Walking Through a Minibinder Against an Archaeal Phospholipase D-like Protein

The target is a phospholipase D-like domain-containing protein from an archaeon, and the sequence used here may be only one domain of it. The phospholipase D superfamily is best known for enzymes that cut phosphodiester bonds. The binder is a minibinder, a small helical protein of 82 residues. Everything said below about structure or binding was computed, not observed in an experiment.

Target sequence: MKILDNPLSISNEILQIVKESNEFLYLISPCIQFGKNSYTELKLMKNAIIKSLKRNIDVNFITRTLNHSIESNESNYEKNLKFMHEEGCKIYFVSHLHAKIYCNESKALITSMNLYLASILNNKEIGVLLTKNSELAEYNKIISYAFYLTKSE

Starting binder sequence: LRLPPLTPEQKAKLRQIINEFKGGDDDVLQLMVIHLAEYLRQVADEYSDEELKEEVYRKADEAEEGSVEEQQEFVRVVESYL

The predicted pose of the binder on its target:
């Protein structure tokens, strides 16, 4: 079990979870937020996901139902989801989602951070990294929760 | 990239970013550059010189969109201030 107590290490671990996936990927975030330079962050995440899809990784986005998102431009949010779906990602919409969880077949990260990789150093963010090999029971419960979310819509 | 003298706190934060991502592959370099660029924009927001502020924003945007070689050079330039 590893505590990540800053946005830099959390963003790094999200990227590593995506890049290191060999079987499946769950990306769970109430909104897909991109920082001030959202095109660059989207490009980085898109490239990592496309590489995973080319390796036949089962990629699952789980996000909040589009109930007139209060995040930035709603049309950009929908365009990003459509693009990811067209590239082969499964998209699940879940009402009342507040969880932020990023996991693959070996690791699960539970965090305060939404799915975006740029964050200011002054944000107070925290995360807990579980590995399957070290925290098997807890890891399995997180994976079961992710699968449960895919069945709720 | 042209920066006015950095405070010790600003230098420490830039070092923290570089140390987190140093030695990674091209994707990790991209992530480092995103974080460096965002922090430099925050630093520039405090400038009274609007031309310098605009130049930092322009260089930050260029770095985020740059080639691997351009991003490596951006990191070296930032390091030169530390």
């Amino acid at each position: 079990m590893k505590i990540l107590d800053n946005p830099l290490s959390i963003s790094n671990e999200i990227l590593q979870i995506v890049k290191e996936s060999n079987e499946f990927l769950y990306l769970i975030s109430p909104c897909i937020q991109f920082g001030k330079n959202s095109y660059t962050e989207l490009k980085l995440m898109k490239n990592a996901i496309i590489k995973s899809l080319k390796r036949n990784i089962d990629v699952n986005f789980i996000t909040r139902t589009l109930n007139h998102s209060i995040e930035s431009n709603e049309s950009n949010y929908e365009k990003n989801l459509k693009f990811m779906h067209e590239e082969g990602c499964k998209i699940y919409f879940v009402s009342h989602l507040h969880a932020k969880i990023y996991c693959n077949e070996s690791k699960a990260l539970i965090t305060s951070m939404n799915l975006y990789l740029a964050s200011i150093l002054n944000n107070k963010e925290i995360g807990v990294l579980l590995t399957k090999n070290s925290e098997l029971a807890e890891y399995n419960k997180i994976i079961s929760y992710a699968f449960y979310l895919t069945k709720s819509e | 990239l042209r920066l006015p003298p950095l405070t010790p706190e600003q230098k420490a934060k830039l070092r923290q970013i570089i140390n987190e991502f140093k030695g990674g592959d091209d994707d990790v370099l991209q992530l480092m550059v995103i974080h460096l660029a965002e922090y430099l924009r925050q630093v520039a927001d405090e400038y009274s010189d609007e031309e310098l502020k605009e130049e930092v924003y322009r260089k930050a945007d260029e770095a985020e969109e740059g080639s691997v070689e351009e991003q490596q050079e951006f990191v070296r330039v930032v390091e030169s201030y530390l």

The site on the target combines helical surface with a loop. Its helical residues include Leu8, Ser9, Ser11, Asn12, Leu15, Gln16 and Lys19, along with Thr40, Glu41, Leu44 and Lys51. The loop runs from Leu117 to Asn122, and Asn6, Lys36 and Asn37 lie in other loops. The site is therefore mixed: leucines offer greasy patches, while asparagines, serines and lysines offer polar and charged partners.

In the starting model, the binder met this surface mainly with its first two helices. Gln16, Ile17, Glu20 and Phe21 of helix 1 lay against the target's Leu8 and its neighbors. From helix 2, Leu31 reached the target's Leu15, Leu44 and Leu117, Ile34 covered Thr40 and Leu44, and His35 sat by Leu8 and Ala118. Asp25 and Asp27 paired with the target's lysines, and helix 3 touched Thr40 through Glu64 and Glu65.

The first mutant, glutamate 20 to glycine, was expected to weaken binding severely. In the starting design, Glu20 on helix 1 packed against the target's Leu8 and Ser9 and hydrogen-bonded to Asn12. Glycine has no side chain to do either job, which probably explains the loss, although the mutant's modelled placement was too uncertain to read contacts from. The starting design stayed the best.

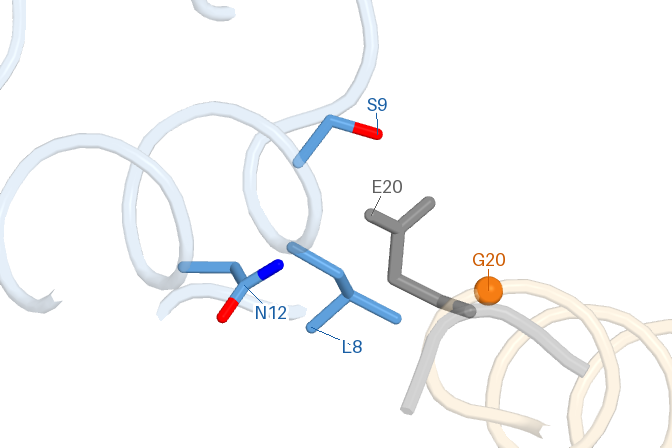
Binder glutamate 20 to glycine, old side chain gray and new one orange, with the target's Leu8, Ser9 and Asn12 in blue. The close-ups each come from a single predicted structure, whose polar contacts are dashed; the text goes by what most predictions agree on, which may be fewer bonds.

Predicted binding to the target was examined next for a triple mutant, leucine 31 to phenylalanine, glutamate 38 to proline and aspartate 45 to tyrosine, and the result was a large loss relative to the best design so far. All three sit on helix 2. Leu31 had packed among the target's Leu15, Leu44 and Leu117, Glu38 had no steady partner, and Asp45 only grazed Lys36. No reliable new contacts could be read. Proline commonly disrupts helices, so it is one suspect, but the three edits were never separated here. None was kept.

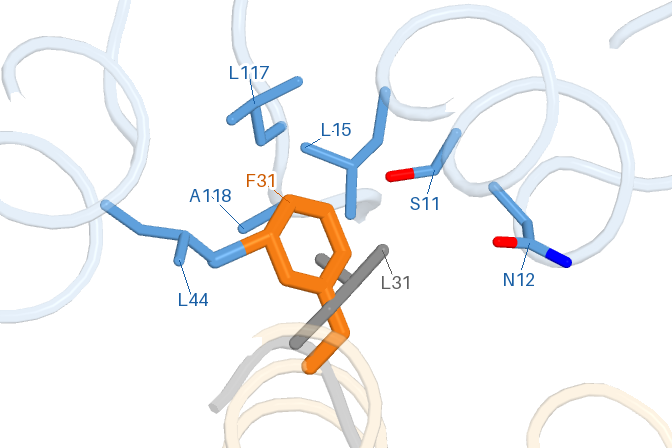
Binder leucine 31 to phenylalanine, with the target's Ser11, Asn12, Leu15, Leu44, Leu117 and Ala118.

Quick pass on histidine 35 to lysine with glutamate 38 to lysine: in the model, the pair seemed to hurt binding badly. His35, on helix 2, had packed on the target's Leu8 and Ala118 and hydrogen-bonded to Ser11 and to the backbone of Leu117. Glu38 had no steady contact to lose. A charged lysine is probably a poor match for the greasy part of His35's surroundings, but the model could not settle where the new side chains went, and the edits came as a pair. The starting design remained in place.

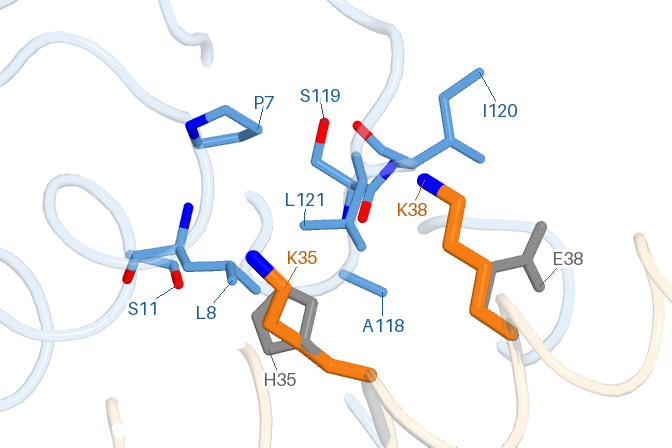
Binder histidine 35 to lysine and glutamate 38 to lysine, laid onto the earlier design's pose, near the target's Leu8, Ser11, Ala118 and Leu121.

Glutamine 16 to lysine and glutamate 20 to alanine, against the best design so far: much weaker, by prediction. Both residues are on helix 1. Gln16 had packed on the target's Leu8, while Glu20 had touched Leu8 and Ser9 and hydrogen-bonded to Asn12. Alanine cannot make that side-chain hydrogen bond, a plausible part of the loss, though the lysine may have contributed as well. With no dependable pose, the new contacts are unknown, and neither edit went forward.

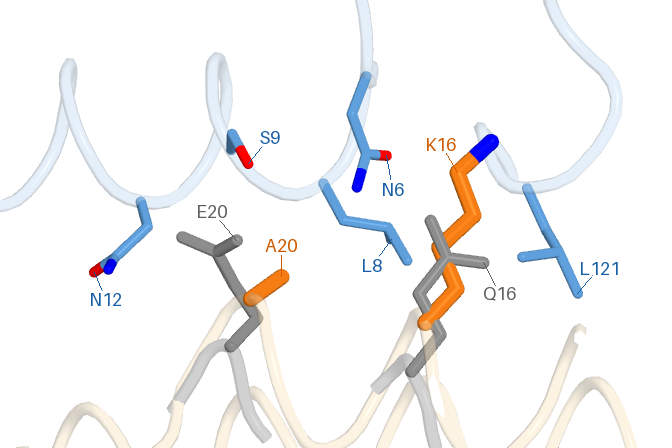
Binder glutamine 16 to lysine and glutamate 20 to alanine, near the target's Asn6, Leu8, Ser9 and Asn12.

I would call glutamate 64 to leucine a predicted winner for binding the target. This helix 3 residue packed on the target's Thr40 before the edit, and leucine packed on the same residue after it. The contact list therefore explains little. One possible reason is that leucine puts a greasy side chain against Thr40 without burying a charge. The edit was carried forward, so the best design so far now had Leu64.

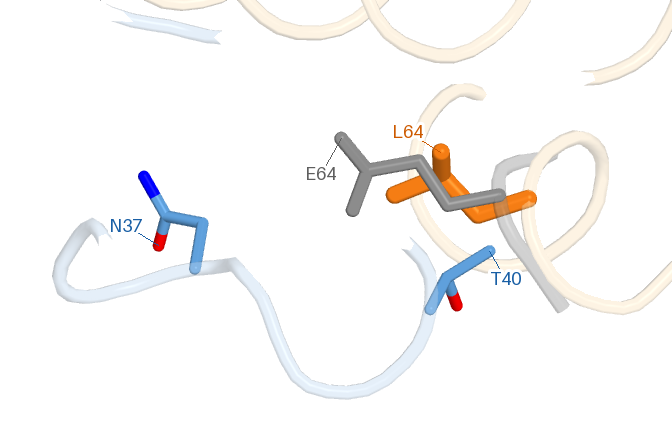
Binder glutamate 64 to leucine, beside the target's Asn37 and Thr40.

The next mutant, glutamate 65 to tryptophan, was expected to leave binding about as it was. Glu65, also on helix 3, had hydrogen-bonded to the target's Thr40. Tryptophan gave up that bond and packed on the target's Tyr39 and Thr40 instead, while the binder's His35 lost its packing on the target's Leu121. The new aromatic contact may simply have offset what was lost. The best design so far kept Glu65.

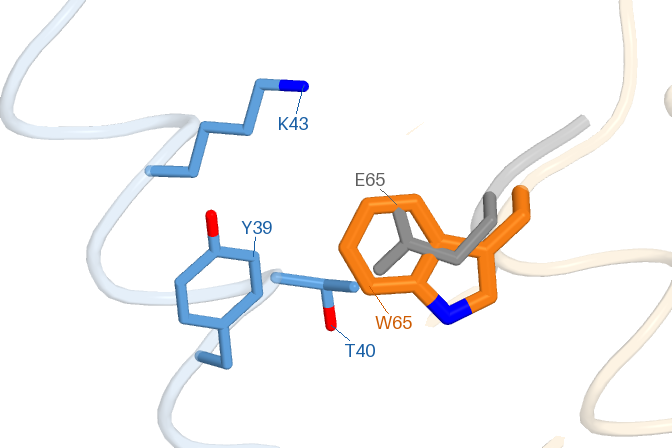
Binder glutamate 65 to tryptophan, with the target's Tyr39, Thr40 and Lys43.

Predicted binding was then examined for glutamine 16 to glutamate, isoleucine 17 to phenylalanine and histidine 35 to leucine together, and the result was a loss relative to the best design so far. On helix 1, Glu16 kept its packing on the target's Leu8 and added a hydrogen bond to Asn6, and Phe17 reached Leu121 as well as Leu8. On helix 2, Leu35 gave up His35's hydrogen bond to Ser11 and its packing on Leu8 and Ala118, settling on Ile120 and Leu121. With gains and losses so mixed, the contacts do not single out a cause. All three edits were dropped.

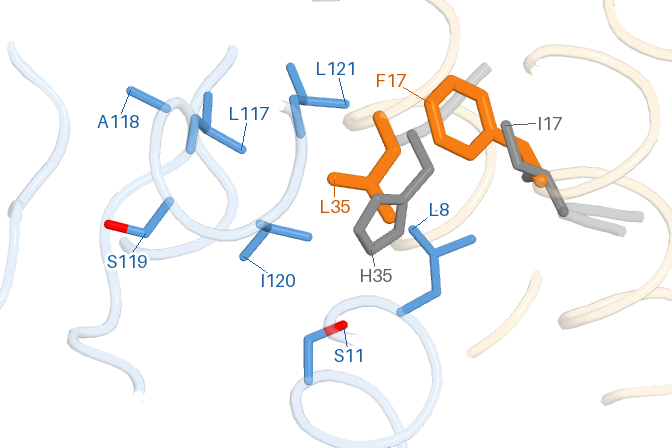
Binder isoleucine 17 to phenylalanine and histidine 35 to leucine, near the target's Leu8, Ser11, Ala118, Ile120 and Leu121.

Quick pass on glutamine 30 to asparagine with leucine 31 to isoleucine: by prediction, this pair seemed to hurt binding badly. Gln30 had packed on the target's Thr40 and Leu44, and Leu31 on Ser11, Leu15, Leu44 and Leu117. Isoleucine is as greasy as leucine but branches closer to the backbone, so it may have fitted that pocket less well. That is only a guess, since the model gave no firm position for the pair. Gln30 and Leu31 both stayed.

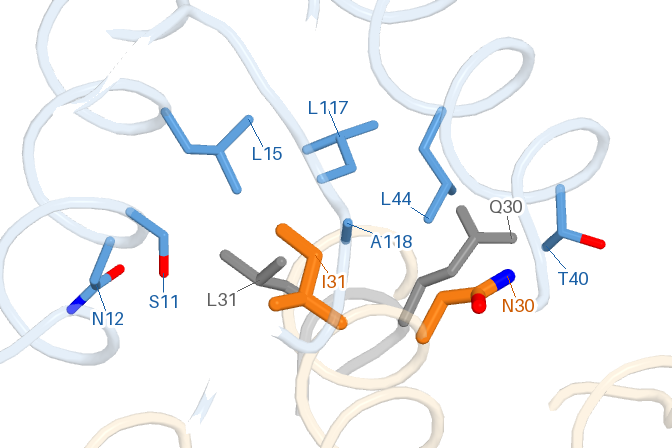
Binder glutamine 30 to asparagine and leucine 31 to isoleucine, among the target's Leu15, Thr40, Leu44 and Leu117.

Lysine 13 to arginine, isoleucine 17 to alanine and glutamate 65 to aspartate, against the best design so far: weaker, by prediction. On helix 1, Arg13 gained a hydrogen bond to the backbone of the target's Leu121, where Lys13 had made only glancing contact. Ala17 still packed on Leu8, though with a smaller side chain. On helix 3, Asp65 lost the hydrogen bond to Thr40 and only brushed it. The smaller greasy surface at 17 may have mattered, but nothing here isolates it. The best design was unchanged.

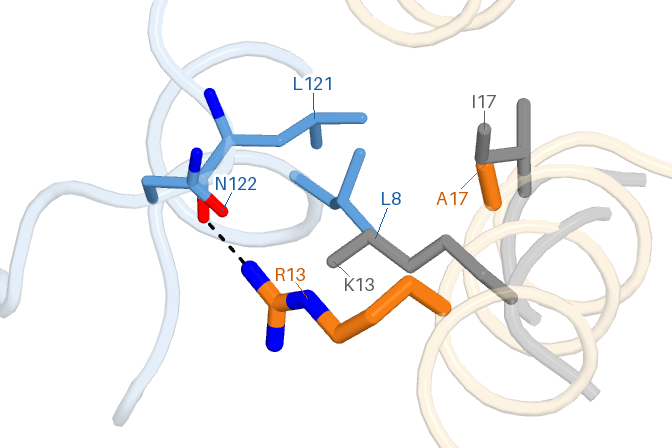
Binder lysine 13 to arginine and isoleucine 17 to alanine, near the target's Leu8, Leu121 and Asn122.

I would call leucine 31 to valine a clear loser for binding the target, as far as prediction goes. Here the position was changed alone, so the large drop belongs to this edit. Leu31 had packed on the target's Ser11, Leu15, Leu44 and Leu117. Valine is also greasy but smaller, and probably filled that space less completely, although its own contacts could not be modelled with confidence. Leu31 was retained.

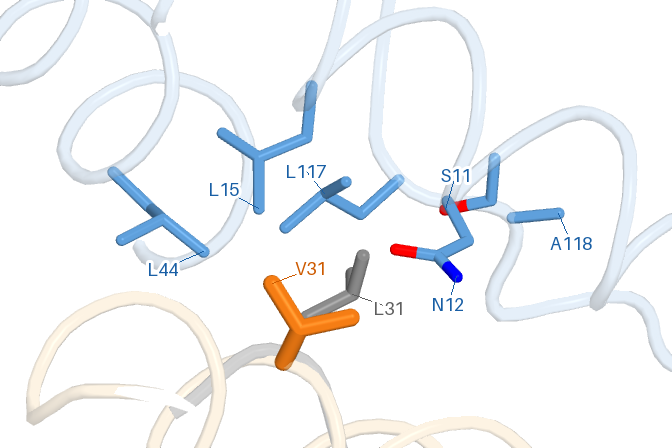
Binder leucine 31 to valine, with the target's Ser11, Leu15, Leu44 and Leu117.

A mutant of glutamine 30 to glycine, tyrosine 39 to isoleucine and arginine 41 to phenylalanine was expected to weaken binding severely. All three positions are on helix 2. Gln30 had packed on the target's Thr40 and Leu44, Tyr39 on Leu121, and Arg41 had lightly touched Asn37. Glycine tends to loosen helices, which may have played a part, but the three effects cannot be separated and the model offered no trustworthy interface. None was adopted.

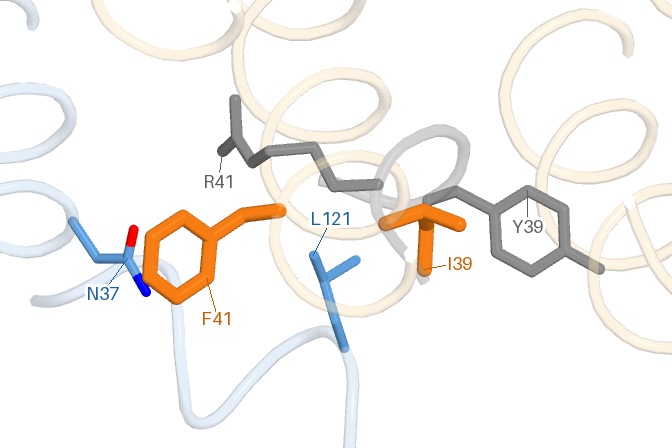
Binder tyrosine 39 to isoleucine and arginine 41 to phenylalanine, near the target's Asn37 and Leu121.

Predicted binding was next examined for glutamine 16 to tyrosine, aspartate 25 to tyrosine and glutamate 65 to tryptophan, and the result was a large loss relative to the best design so far. Tryptophan 65 alone had earlier been predicted to be about neutral, so suspicion shifts to the other two edits or to the combination. Gln16 had packed on the target's Leu8, and Asp25, in the loop between helices 1 and 2, had formed a salt bridge with Lys19. Tyrosine carries no negative charge to replace that bridge, a likely part of the loss. The mutant's own contacts remained unclear, and the best design stood.

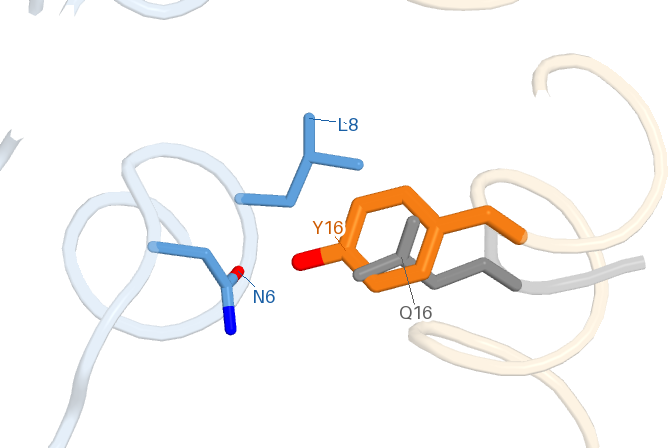
Binder glutamine 16 to tyrosine, with the target's Asn6 and Leu8.

Quick pass on glutamate 20 to arginine, valine 28 to isoleucine and isoleucine 34 to threonine: in the model, the trio seemed to hurt binding badly. Glu20 had packed on the target's Leu8, Ser9 and Asn12 and hydrogen-bonded to Asn12. On helix 2, Val28 had only skimmed Leu15 and Gln16, while Ile34 had packed on Thr40, Glu41 and Ala118. Threonine is more polar than isoleucine and may have packed less well there, but the edits were not tested apart, and no dependable pose emerged. All three were set aside.

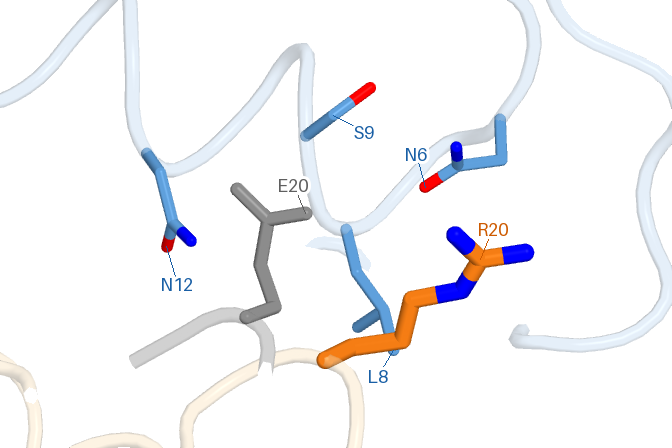
Binder glutamate 20 to arginine, near the target's Asn6, Leu8, Ser9 and Asn12.

Lysine 13 to methionine, valine 28 to phenylalanine and glutamine 30 to alanine, against the best design so far: stronger, by prediction. Phe28 packed on the target's Leu15, Gln16 and Lys19, where Val28 had made only slight contact. Met13 remained a marginal neighbor, now of Leu8 rather than Leu121. Ala30 gave up the packing on Leu44 and kept a faint touch on Thr40, and the binder's His35 lost its hydrogen bond to Ser11. The larger aromatic side chain at 28 is the likeliest source of the gain, though the edits were not separated. All three were carried forward alongside Leu64.

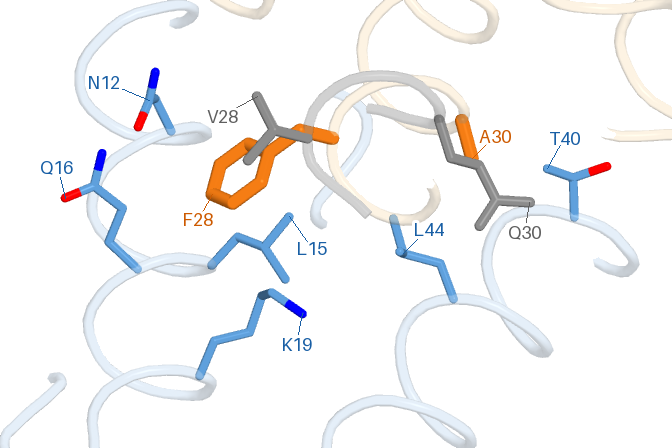
Binder valine 28 to phenylalanine and glutamine 30 to alanine, among the target's Leu15, Gln16, Lys19, Thr40 and Leu44.

I would call glutamate 20 to aspartate with phenylalanine 21 to tyrosine a clear loser for binding the target, by prediction. Tyr21 kept Phe21's packing on the target's Leu8 and Asn12 and added hydrogen bonds to the backbone of both. Asp20 kept the hydrogen bond that its own backbone made to Asn12, but lost the side-chain hydrogen bond and the packing on Leu8, Ser9 and Asn12. Aspartate is shorter than glutamate, so it may not have reached far enough. The pair was tested together, and Glu20 and Phe21 both stayed.

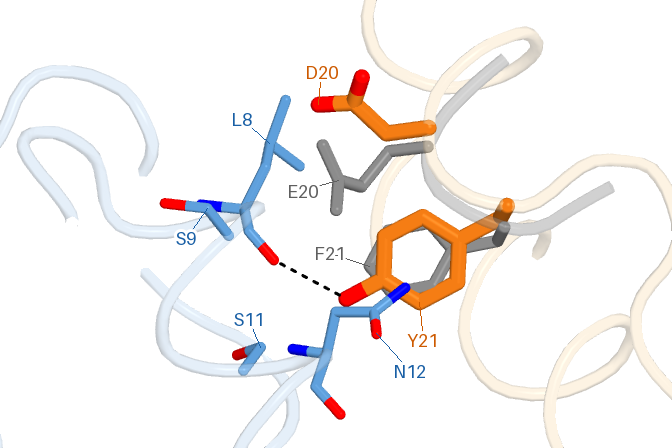
Binder glutamate 20 to aspartate and phenylalanine 21 to tyrosine, near the target's Leu8, Ser9, Ser11 and Asn12.

A mutant of glutamate 20 to threonine and tyrosine 39 to tryptophan was expected to leave binding about as it was. Thr20 lost both hydrogen bonds to the target's Asn12 but still packed on Leu8 and Asn12. Trp39 touched Leu121 more lightly than Tyr39 had, while the binder's Glu38 began packing on that leucine. The packing kept at position 20 may have cushioned the lost bonds, unless the edit at 39 made up the difference. Neither edit was taken up.

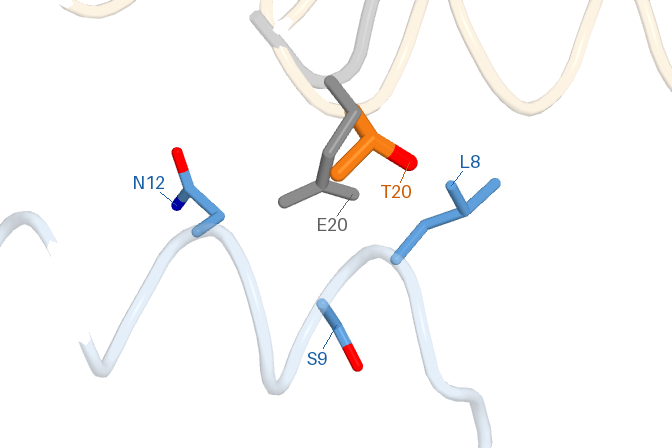
Binder glutamate 20 to threonine, with the target's Leu8, Ser9 and Asn12.

Predicted binding was also examined for tyrosine 57 to lysine, and the result was parity with the best design so far. This helix 3 residue had no steady contact with the target before or after the edit. Even a change from an aromatic side chain to a charged one probably matters little to binding when it happens away from the interface. Tyr57 stayed.

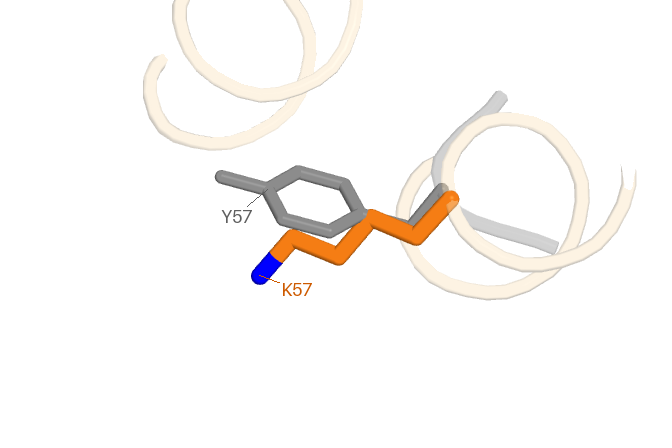
Binder tyrosine 57 to lysine, with no target residue close enough to be drawn.

Quick pass on glutamine 10 to glutamate with histidine 35 to phenylalanine: by prediction, the pair seemed to help binding. Residue 10 on helix 1 touched nothing on the target in either form. His35 had packed on Leu8, Ala118, Ser119 and Leu121 and hydrogen-bonded to Ser119 and its backbone. Phe35 gave up those bonds and packed on Leu8, Ser11 and Leu121, and the binder's Leu31 regained packing on Ser11. A greasy aromatic ring probably suits the two leucines, though glutamate 10 was not ruled out as a contributor. Both edits were carried forward.

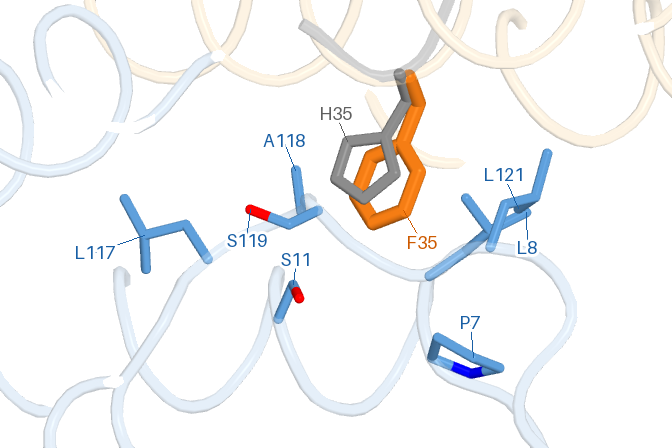
Binder histidine 35 to phenylalanine, near the target's Leu8, Ser11, Ala118, Ser119 and Leu121.

That mutant was the overall best. It differs from the starting design by glutamate 10, methionine 13, phenylalanine 28, alanine 30, phenylalanine 35 and leucine 64, and it was predicted to bind far better than the start, with a confidently modelled interface.

Final binder sequence: LRLPPLTPEEKAMLRQIINEFKGGDDDFLALMVIFLAEYLRQVADEYSDEELKEEVYRKADEALEGSVEEQQEFVRVVESYL

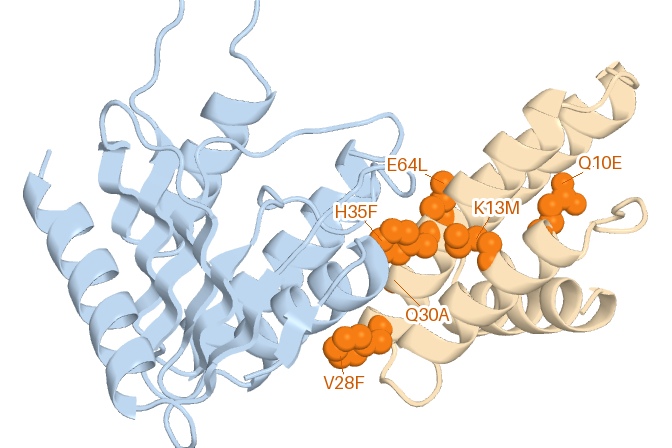
The whole final complex, target pale blue and binder pale orange, with the side chains that differ from the start shown as orange spheres.

What does this target want from a binder? The predictions favor a greasy core on helix 2, matched to the target's leucines. Leucine at 31 looks the most exacting: valine alone was predicted to be much worse, and isoleucine and phenylalanine also fared badly, though in company with other edits. Phenylalanine at 28 and 35 appeared in improved designs, each alongside other changes, while lysine or leucine at 35 appeared in weaker ones. Leucine at 64 helped on its own, although its contact with Thr40 was no longer listed in the final model.

Around that core, the predictions favor a side chain at 20 that can cover the target's Leu8 and Asn12. Glutamate does this and adds hydrogen bonds; glycine alone was much worse, yet threonine held level beside another edit, so the bonds may not be essential. Acids at 25 and 27 pair with the target's Lys19, and 27 also pairs with Lys51. Replacing aspartate 25 with tyrosine came with a large loss, but in a mixed mutant, and 27 was never tested.

The predictions advise against trimming leucine 31 or stripping the side chain from 20. They also give reason for caution about lysine at 16 or 35, and about proline or glycine within helix 2, though those warnings come only from combined edits.